# Designing an antibody against Trypanosoma dynein light chain roadblock

The target was dynein light chain roadblock from Trypanosoma: MTSERVESVLELITYTKGVAGAVVCNRNGEPIRDSFQDLDRNRAVAYSNMAADLARDAALLFSADESLDAVRVRSLNNEIIIKCHEEFLLVVIQELTK

The starting antibody Fv, with its heavy chain (HC) and light chain (LC) each numbered sequentially, was: VH: QVQLQESGPGLVAPSQSLSITCTVSGFPLKYYDVNWVRQPPGKGLEWLGMINANGKTAYNSALKSRLSISKDNSKSQVFLKMNSLHTDDTARYYCAREKYYAMAYWGQGTTLTVSS VL: DIVLTQSPASLSASVGETVTITCRASGNVFTLVAWYQQKQGKSPQLLVYYASNLADGVPSRFSGSGSGTQYSLKINSLQPEDFGSYYCQHEFTTPFTFGGGTKLEIK

Predicted structure:
Amino acid sequence: MTSERVESVLELITYTKGVAGAVVCNRNGEPIRDSFQDLDRNRAVAYSNMAADLARDAALLFSADESLDAVRVRSLNNEIIIKCHEEFLLVVIQELTK
Amino acid sequence: QVQLQESGPGLVAPSQSLSITCTVSGFPLKYYDVNWVRQPPGKGLEWLGMINANGKTAYNSALKSRLSISKDNSKSQVFLKMNSLHTDDTARYYCAREKYYAMAYWGQGTTLTVSS
Amino acid sequence: DIVLTQSPASLSASVGETVTITCRASGNVFTLVAWYQQKQGKSPQLLVYYASNLADGVPSRFSGSGSGTQYSLKINSLQPEDFGSYYCQHEFTTPFTFGGGTKLEIK
């Protein structure tokens, strides 16, 4: 149920134009699932750890009564979107078009 | 409930080929990674290879020239093929489903004996 | 390929003792380490994933730890059902190799 819903969301996200990949991790930065086509876990580990740190630090910008919903980080060619849920983070890596 | 079951020929002569089928139920195969592992009698576990949800494969470095893994999502089946069998390939062969980057669900395994 | 060196290869212990099994990787596996238990004649069963997380239904007397290249499985207060073989495995980069195993026997 929750696991199949995560798979369905990841499948839909990865077929979205411009998406390079996605990973779901827990709030401690431990990866649960990823959509990267490579079999090695380098990217899953790196994005999960970074997303957990960023979400934790970004939450400090807001009052204790306000839950962080998302973090969006943009570089010249890419955007990383971290969607914050109660128990997990959804990390989406998007290539920007010119 | 998640289930995996291996089926194979049992006995095969040296130099011939092996084909083992892993039939799965309780989950849609298109969303999950499946591994193959073998265990020679009285010995440890040896990872053979995997096929991910998207159909990409990786193999044991020492065996990769002889191995092929494929699947049919609509039939809920994963296939292991191994060519040029040796008596050293005698083992129990398992398929296992990934969860949390670990093999969380295992089949009961099927025994292959390679003998003249 | 990353090689996992598991020690000891065999271990004798009594019910109620605490034992530790170690797994050394030839390269960093970034806590992507799993531990499996296999009882004689049975399929392996997952005990620990991501180095320290217990799989569902695994008793709290089991614990995993480690980082980098050094990992361990600890079993507190051994029970009769804990005797069997134990394997570590990594899933950082393919091939996802296993350790050589540790056979835990009744003293």
């Amino acid at each position: 149920m929750t696991s199949e819903r995560v798979e369905s969301v990841l499948e839909l996200i990865t077929y979205t134009k411009g998406v390079a990949g996605a990973v779901v991790c827990n709030r401690n930065g431990e990866p649960i699932r990823d959509s990267f086509q490579d079999l090695d876990r380098n990217r899953a580990v790196a994005y999960s750890n970074m997303a957990a740190d960023l979400a934790r630090d970004a939450a400090l910008l807001f009052s204790a009564d306000e839950s962080l919903d998302a973090v969006r980080v943009r570089s010249l060619n890419n955007e990383i979107i971290i969607k914050c849920h109660e128990e997990f983070l959804l990390v989406v890596i998007q290539e920007l078009t010119k | 409930q998640v289930q995996l079951q291996e089926s194979g020929p049992g006995l095969v002569a040296p130099s011939q080929s092996l084909s083992i089928t892993c039939t799965v139920s309780g989950f849609p195969l298109k969303y999950y990674d499946v591994n193959w592992v073998r265990q020679p009698p009285g010995k440890g576990l040896e990872w053979l290879g995997m096929i991910n949800a998207n159909g990409k494969t990786a193999y044991n470095s020492a065996l990769k020239s002889r191995l092929s893994i494929s699947k049919d999502n609509s039939k809920s089946q994963v296939f292991l093929k191994m060519n040029s069998l040796h008596t050293d390939d005698t083992a129990r062969y398992y398929c296992a489903r990934e969860k949390y980057y670990a093999m969380a669900y295992w089949g009961q395994g099927t025994t292959l004996t390679v003998s003249s | 390929d990353i090689v996992l060196t598991q020690s000891p290869a065999s271990l004798s212990a009594s019910v109620g003792e605490t034992v530790t099994i170690t797994c050394r990787a030839s390269g960093n596996v970034f806590t992507l380490v799993a531990w499996y238990q296999q009882k004689q004649g049975k399929s392996p069963q997952l005990l620990v994933y991501y180095a320290s997380n217990l799989a569902d239904g695994v008793p709290s007397r089991f614990s995993g730890s480690g980082s980098g290249t050094q990992y361990s499985l600890k079993i507190n207060s051994l029970q009769p059902e804990d005797f069997g073989s134990y394997y570590c495995q990594h899933e950082f980069t393919t091939p996802f190799t296993f350790g050589g195993g540790t056979k835990l026997e009744i003293k």

All structures and binding effects here are model predictions, and experiments might show otherwise.

## The LC third loop and the HC first loop

In round 1, applying LC F92Y+T93N was predicted to leave binding about unchanged. LC Y92 kept the backbone hydrogen bond to target R41 and the packing on N42, trading side-chain contact with R41 for V45. LC N93 lay against target D40, as the threonine had. The starting design remained the running best.

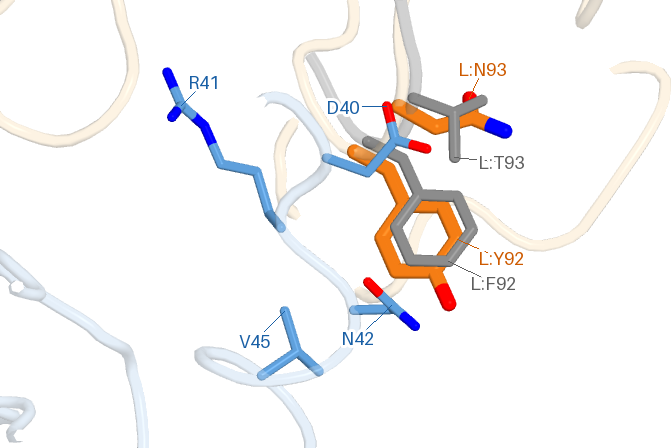
LC F92Y+T93N near target D40, R41, N42 and V45, with old side chains gray, new ones orange and target residues blue. Only one of the repeated predictions is pictured each time, with dashes for its possible hydrogen bonds; the description keeps to bonds found in a majority of the models.

In round 2, when HC Y31S+A58G was modeled, the complex was stabilized. HC Y31 had packed on target E7 and E11 and hydrogen-bonded to E11, whereas S31 bonded to target R33 through its own backbone. HC position 58 only grazed target L39 either way. HC N52 gained a bond to the target Q37 backbone and HC Y101 reached R33, although HC D33 lost its salt bridge to R41 and HC K56 let go of Q37. The gain may have come from this resettling. Both swaps were carried forward.

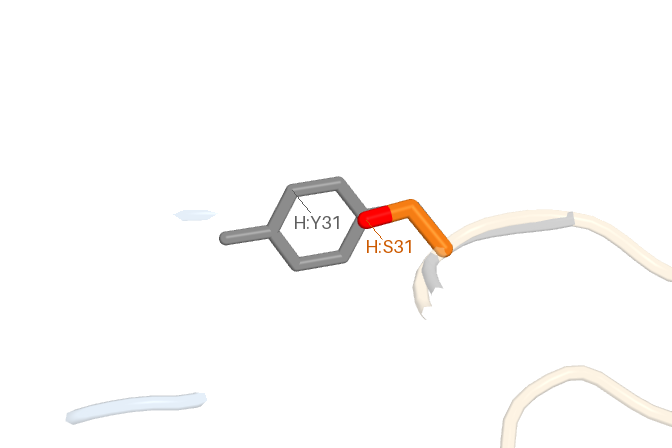
HC Y31S, with the old binder laid onto the new pose and no target residue close enough to draw.

## The HC third loop and its neighbors

Round 3 tried HC Y32H+Y100W, and the variant was expected to bind much like the running best. HC W100 kept the tyrosine's hydrogen bond to target S3 and added packing there, while HC position 32 stayed marginal. The larger ring brought no evident benefit, and neither swap was kept.

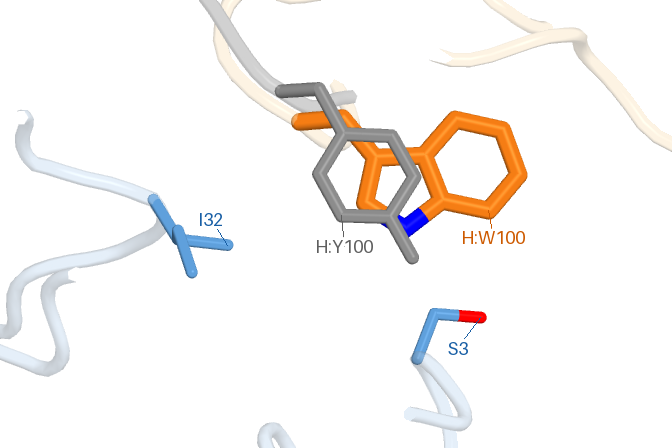
HC Y100W beside target S3 and I32.

In round 4, adding HC Y101D+LC L32I was predicted to make binding far weaker. HC Y101 had packed against target P31, I32, R33 and R41 and hydrogen-bonded to both the backbone and side chain of D34. LC L32 had rested on target R41. The variant could not be placed reliably, so its contacts were unknown. Replacing a broad ring with a short acid near D34 plausibly hurt, though the LC swap may have contributed. Both were dropped.

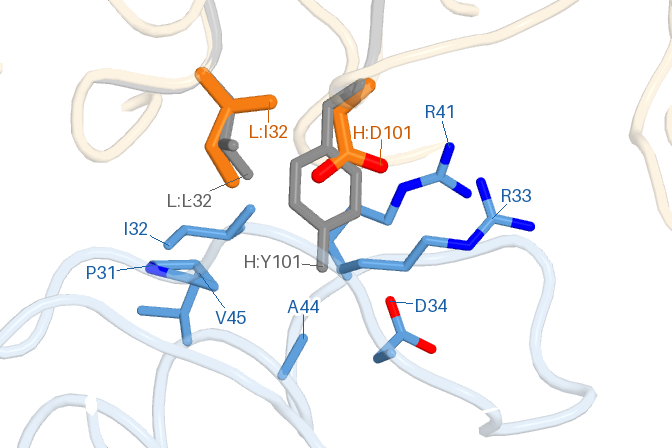
HC Y101D+LC L32I laid onto the earlier design's pose, near target P31, I32, R33, D34, R41 and V45.

Following HC K99D+LC F30N in round 5, the binder was predicted to hold the target more tightly. HC K99 had hardly reached target S3, but D99 hydrogen-bonded to it, a natural pairing of carboxylate and hydroxyl. LC N30 still packed on target V45 without the ring. HC S31 also gained contacts with target E7 and E11, and LC N53 bonded to E30. The pair entered the running best, with the credit undivided.

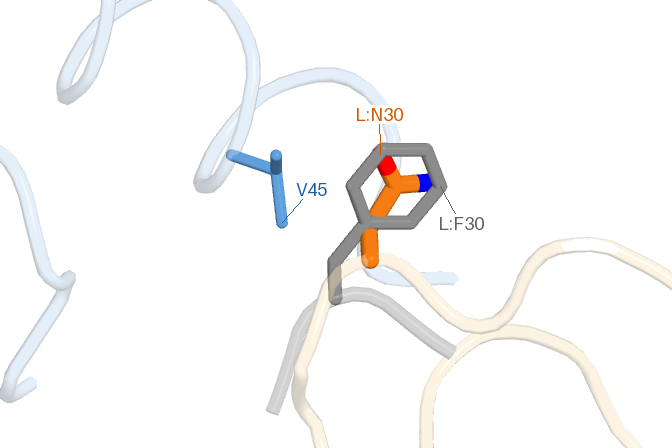
LC F30N beside target V45.

## The second loops and nearby positions

The computed summary for round 6, HC K56R+LC Y50I+S52A, was a neutral change. HC K56 had packed on target L39; the arginine instead engaged Q37 and formed a salt bridge with D38. Meanwhile, LC I50 gave up the tyrosine's packing on target E30 and P31, LC A52 lost a faint touch on E30, and LC N53 lost its bond there. Gains and losses may have canceled, and nothing was kept.

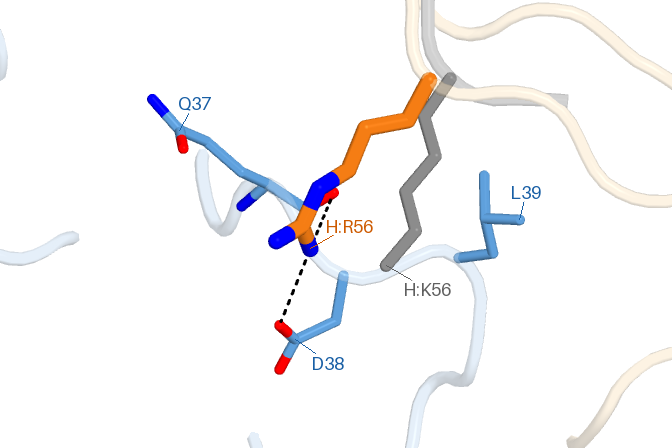
HC K56R near target Q37, D38 and L39.

With HC Y100E+LC Y50S applied in round 7, the predicted hold on the target persisted about unchanged. HC E100 packed on target I32 as the tyrosine had. LC S50 merely brushed target P31, and the bond from LC N53 to E30 vanished again. This suggested that the E30 edge contributed little. The running best stood.

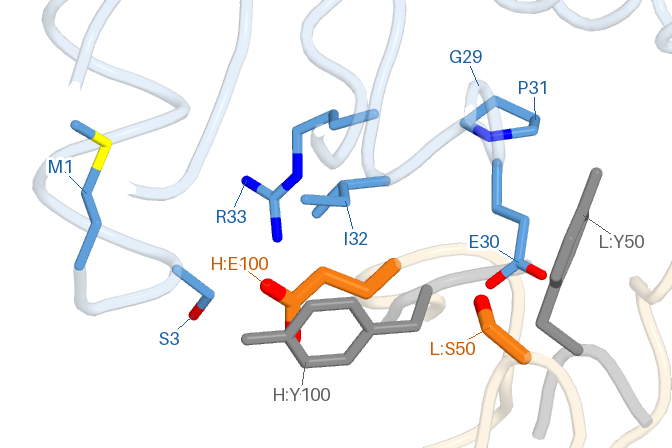
HC Y100E+LC Y50S near target S3, E30, P31, I32 and R33.

When LC S52H+T93H was modeled in round 8, the complex was essentially unaffected. LC H52 reached far enough to hydrogen-bond to target E30, which the serine had only skimmed, and LC H93 preserved the packing on D40. However, HC M50 and N52 slipped off target L39, and HC S31 lost its bond to E11. Neither swap was retained.

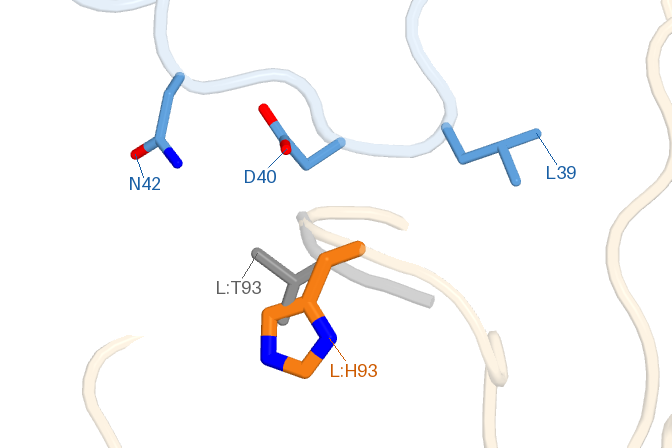
LC T93H near target L39, D40 and N42.

## The surface from target P31 to R41

Round 9 made HC Y101G+LC Y50F, which was predicted to bind more loosely. Glycine at HC 101 removed the ring's packing and its hydrogen bonds to target D34, leaving only a faint contact with R41. LC F50 kept target P31 but lost E30. The pose shifted, and HC S31 came away from target E7, E11 and R33. Harsher swaps at LC 50 had been tolerated, so the missing HC tyrosine was the likelier cause. The pair was discarded.

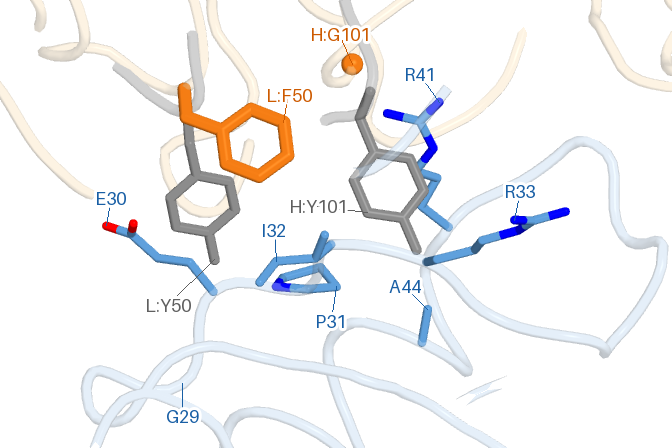
HC Y101G+LC Y50F near target E30, P31, I32, R33 and R41.

Adding HC Y100V+LC T94H in round 10 was expected to weaken binding. HC V100 scarcely reached target I32, where the tyrosine had packed. LC H94 kept its backbone bond to target D40 and its packing on L39, but exchanged the threonine's side-chain bond to D40 for one to the L39 backbone. HC M50 and N52 lost target L39, perhaps crowded by the histidine, yet the same loss had been tolerated in round 8. The cause remained unclear, and both swaps were dropped.

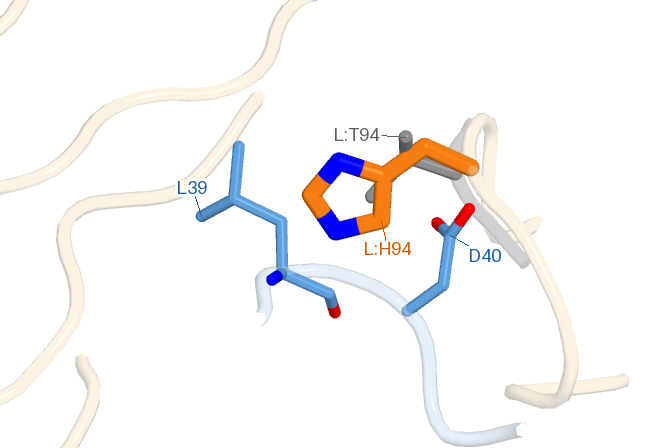
LC T94H beside target L39 and D40.

Following HC D99Y+Y100W in round 11, the modeled binder held the target less tightly. HC Y99 packed on target S3 in place of the aspartate's hydrogen bond, HC W100 stayed on I32, and HC S31 lost its bond to E11. Tryptophan had been tolerated in round 3, albeit in an earlier design, which pointed tentatively to the lost aspartate or to adjacent bulky rings. Neither swap was kept.

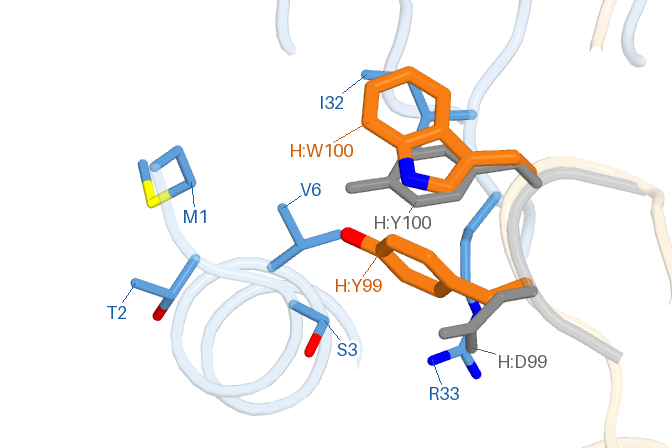
HC D99Y+Y100W near target M1, S3, V6, I32 and R33.

## The contacts around target Q37, R41 and N42

For round 12, HC Y100F+LC F92G, the predicted verdict was neutral. HC F100 packed on target I32 without needing a hydroxyl. LC G92 shed the ring's packing on target R41, N42 and V45 but kept the backbone bond to R41, suggesting that the main chain mattered more here. LC N30 gained a bond to target N42, while LC T94 lost its bonds to D40. The running best was unchanged.

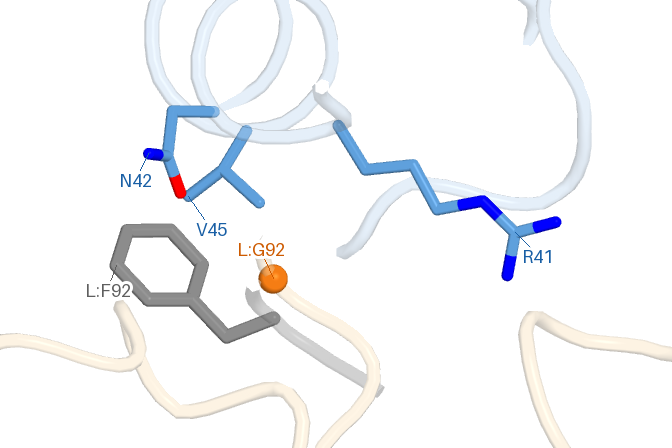
LC F92G near target R41, N42 and V45.

When HC S31F+N54G was applied in round 13, predicted binding stayed about level. HC F31 packed on target E7 and E11, losing the serine's bond to E11 but keeping the backbone bond to R33. HC G54 replaced packing on target Q37 with a backbone hydrogen bond. A ring thus fitted at HC 31, so smallness alone probably did not explain round 2. These swaps were set aside.

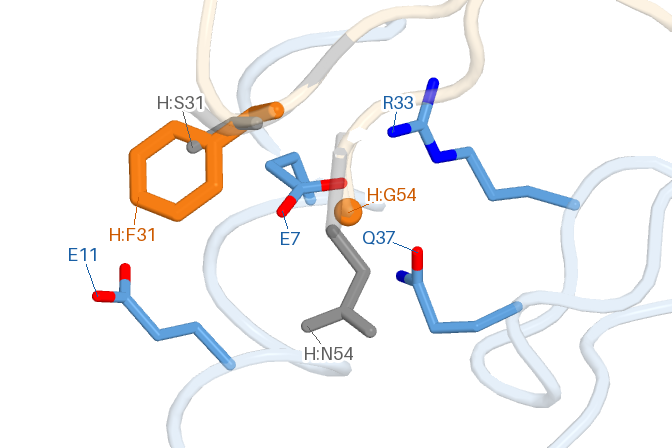
HC S31F+N54G near target E7, E11, R33 and Q37.

In round 14, modeling HC Y100R+LC E91N+F92L gave a more stable complex. HC R100 only grazed target M1 and I32, where the tyrosine had packed on I32. LC N91 lost the glutamate's salt bridge to target R41, and LC L92 packed only on N42, but both kept their backbone bonds to R41. Elsewhere, HC Y32 settled on target R33, HC A53 bonded to Q37 and LC N30 bonded to N42, while a few contacts with L39, D40 and V45 lapsed. The swapped side chains' own contacts did not explain the gain, which may have come from their neighbors. All three were carried forward.

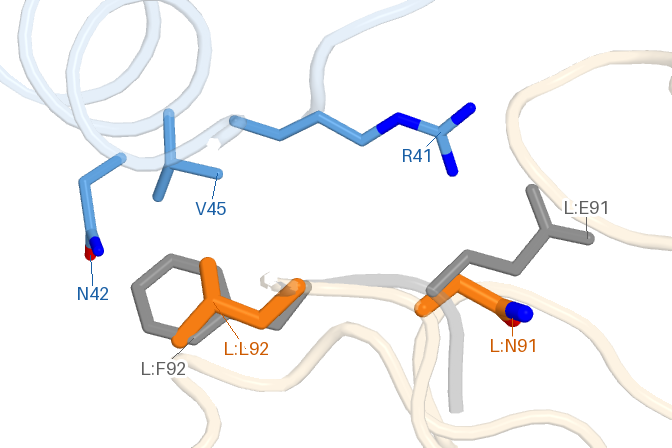
LC F92L+E91N near target R41, N42 and V45.

Round 15 tried HC R100N+Y101W+LC S52G, and the variant was predicted to bind more loosely. HC W101 packed on target P31, R41 and A44 but lost I32, R33 and the hydrogen bonds to D34. HC N100 remained marginal, LC G52 made no lasting contact, and HC D99 lost its bond to target S3. Tryptophan's failure to replace the tyrosine's bonds was a plausible cause, though not an isolated one. None of these swaps was kept.

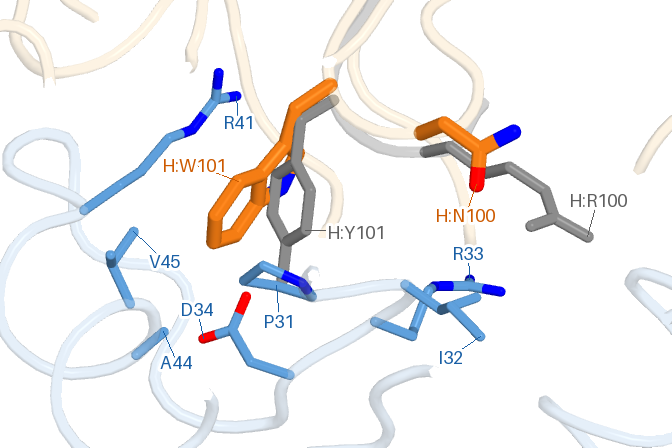
HC Y101W+R100N near target P31, I32, R33, D34, R41 and A44.

## What the target wants from a binder

The overall best came from round 14, carrying HC Y31S+A58G+K99D+Y100R and LC F30N+E91N+F92L. It had a confidently modeled interface and was predicted to bind far better than the start.

Its sequence was: VH: QVQLQESGPGLVAPSQSLSITCTVSGFPLKSYDVNWVRQPPGKGLEWLGMINANGKTGYNSALKSRLSISKDNSKSQVFLKMNSLHTDDTARYYCAREDRYAMAYWGQGTTLTVSS VL: DIVLTQSPASLSASVGETVTITCRASGNVNTLVAWYQQKQGKSPQLLVYYASNLADGVPSRFSGSGSGTQYSLKINSLQPEDFGSYYCQHNLTTPFTFGGGTKLEIK

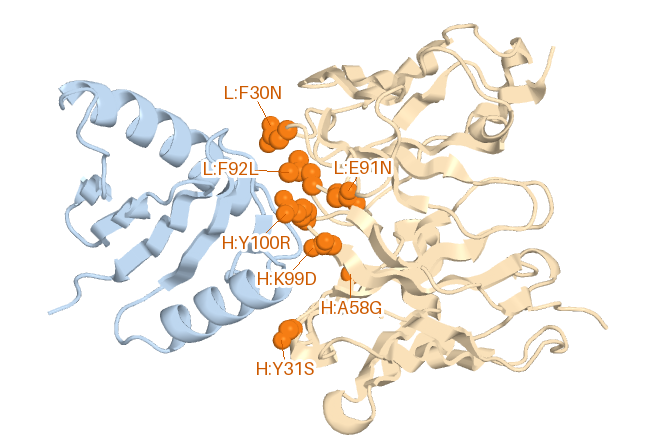
The whole final complex, with the target pale blue, the binder pale orange and side chains that differ from the start as orange spheres.

Above all, the predictions favored tyrosine at HC 101, with its ring against target P31, I32, R33 and R41 and hydrogen bonds to D34. Target R41 was the other hub, held in the final model by salt bridges from HC D33 and E98, packing from LC F96, and the backbone at LC 91 and 92. Short polar side chains suited the flanks, with HC D99 bonding to target S3 and LC N30 to N42. HC M50, HC K56 and LC T94 covered target L39, while HC N52, A53 and N54 met Q37.

HC 31, HC 100 and LC 50, 92 and 93 accepted varied side chains, and added bonds to target E30 or D38 brought no net predicted gain. The predictions argued against replacing HC Y101 and, more tentatively, against tyrosine at HC 99 or histidine at LC 94. Because every swap came with another, these preferences remained inferences.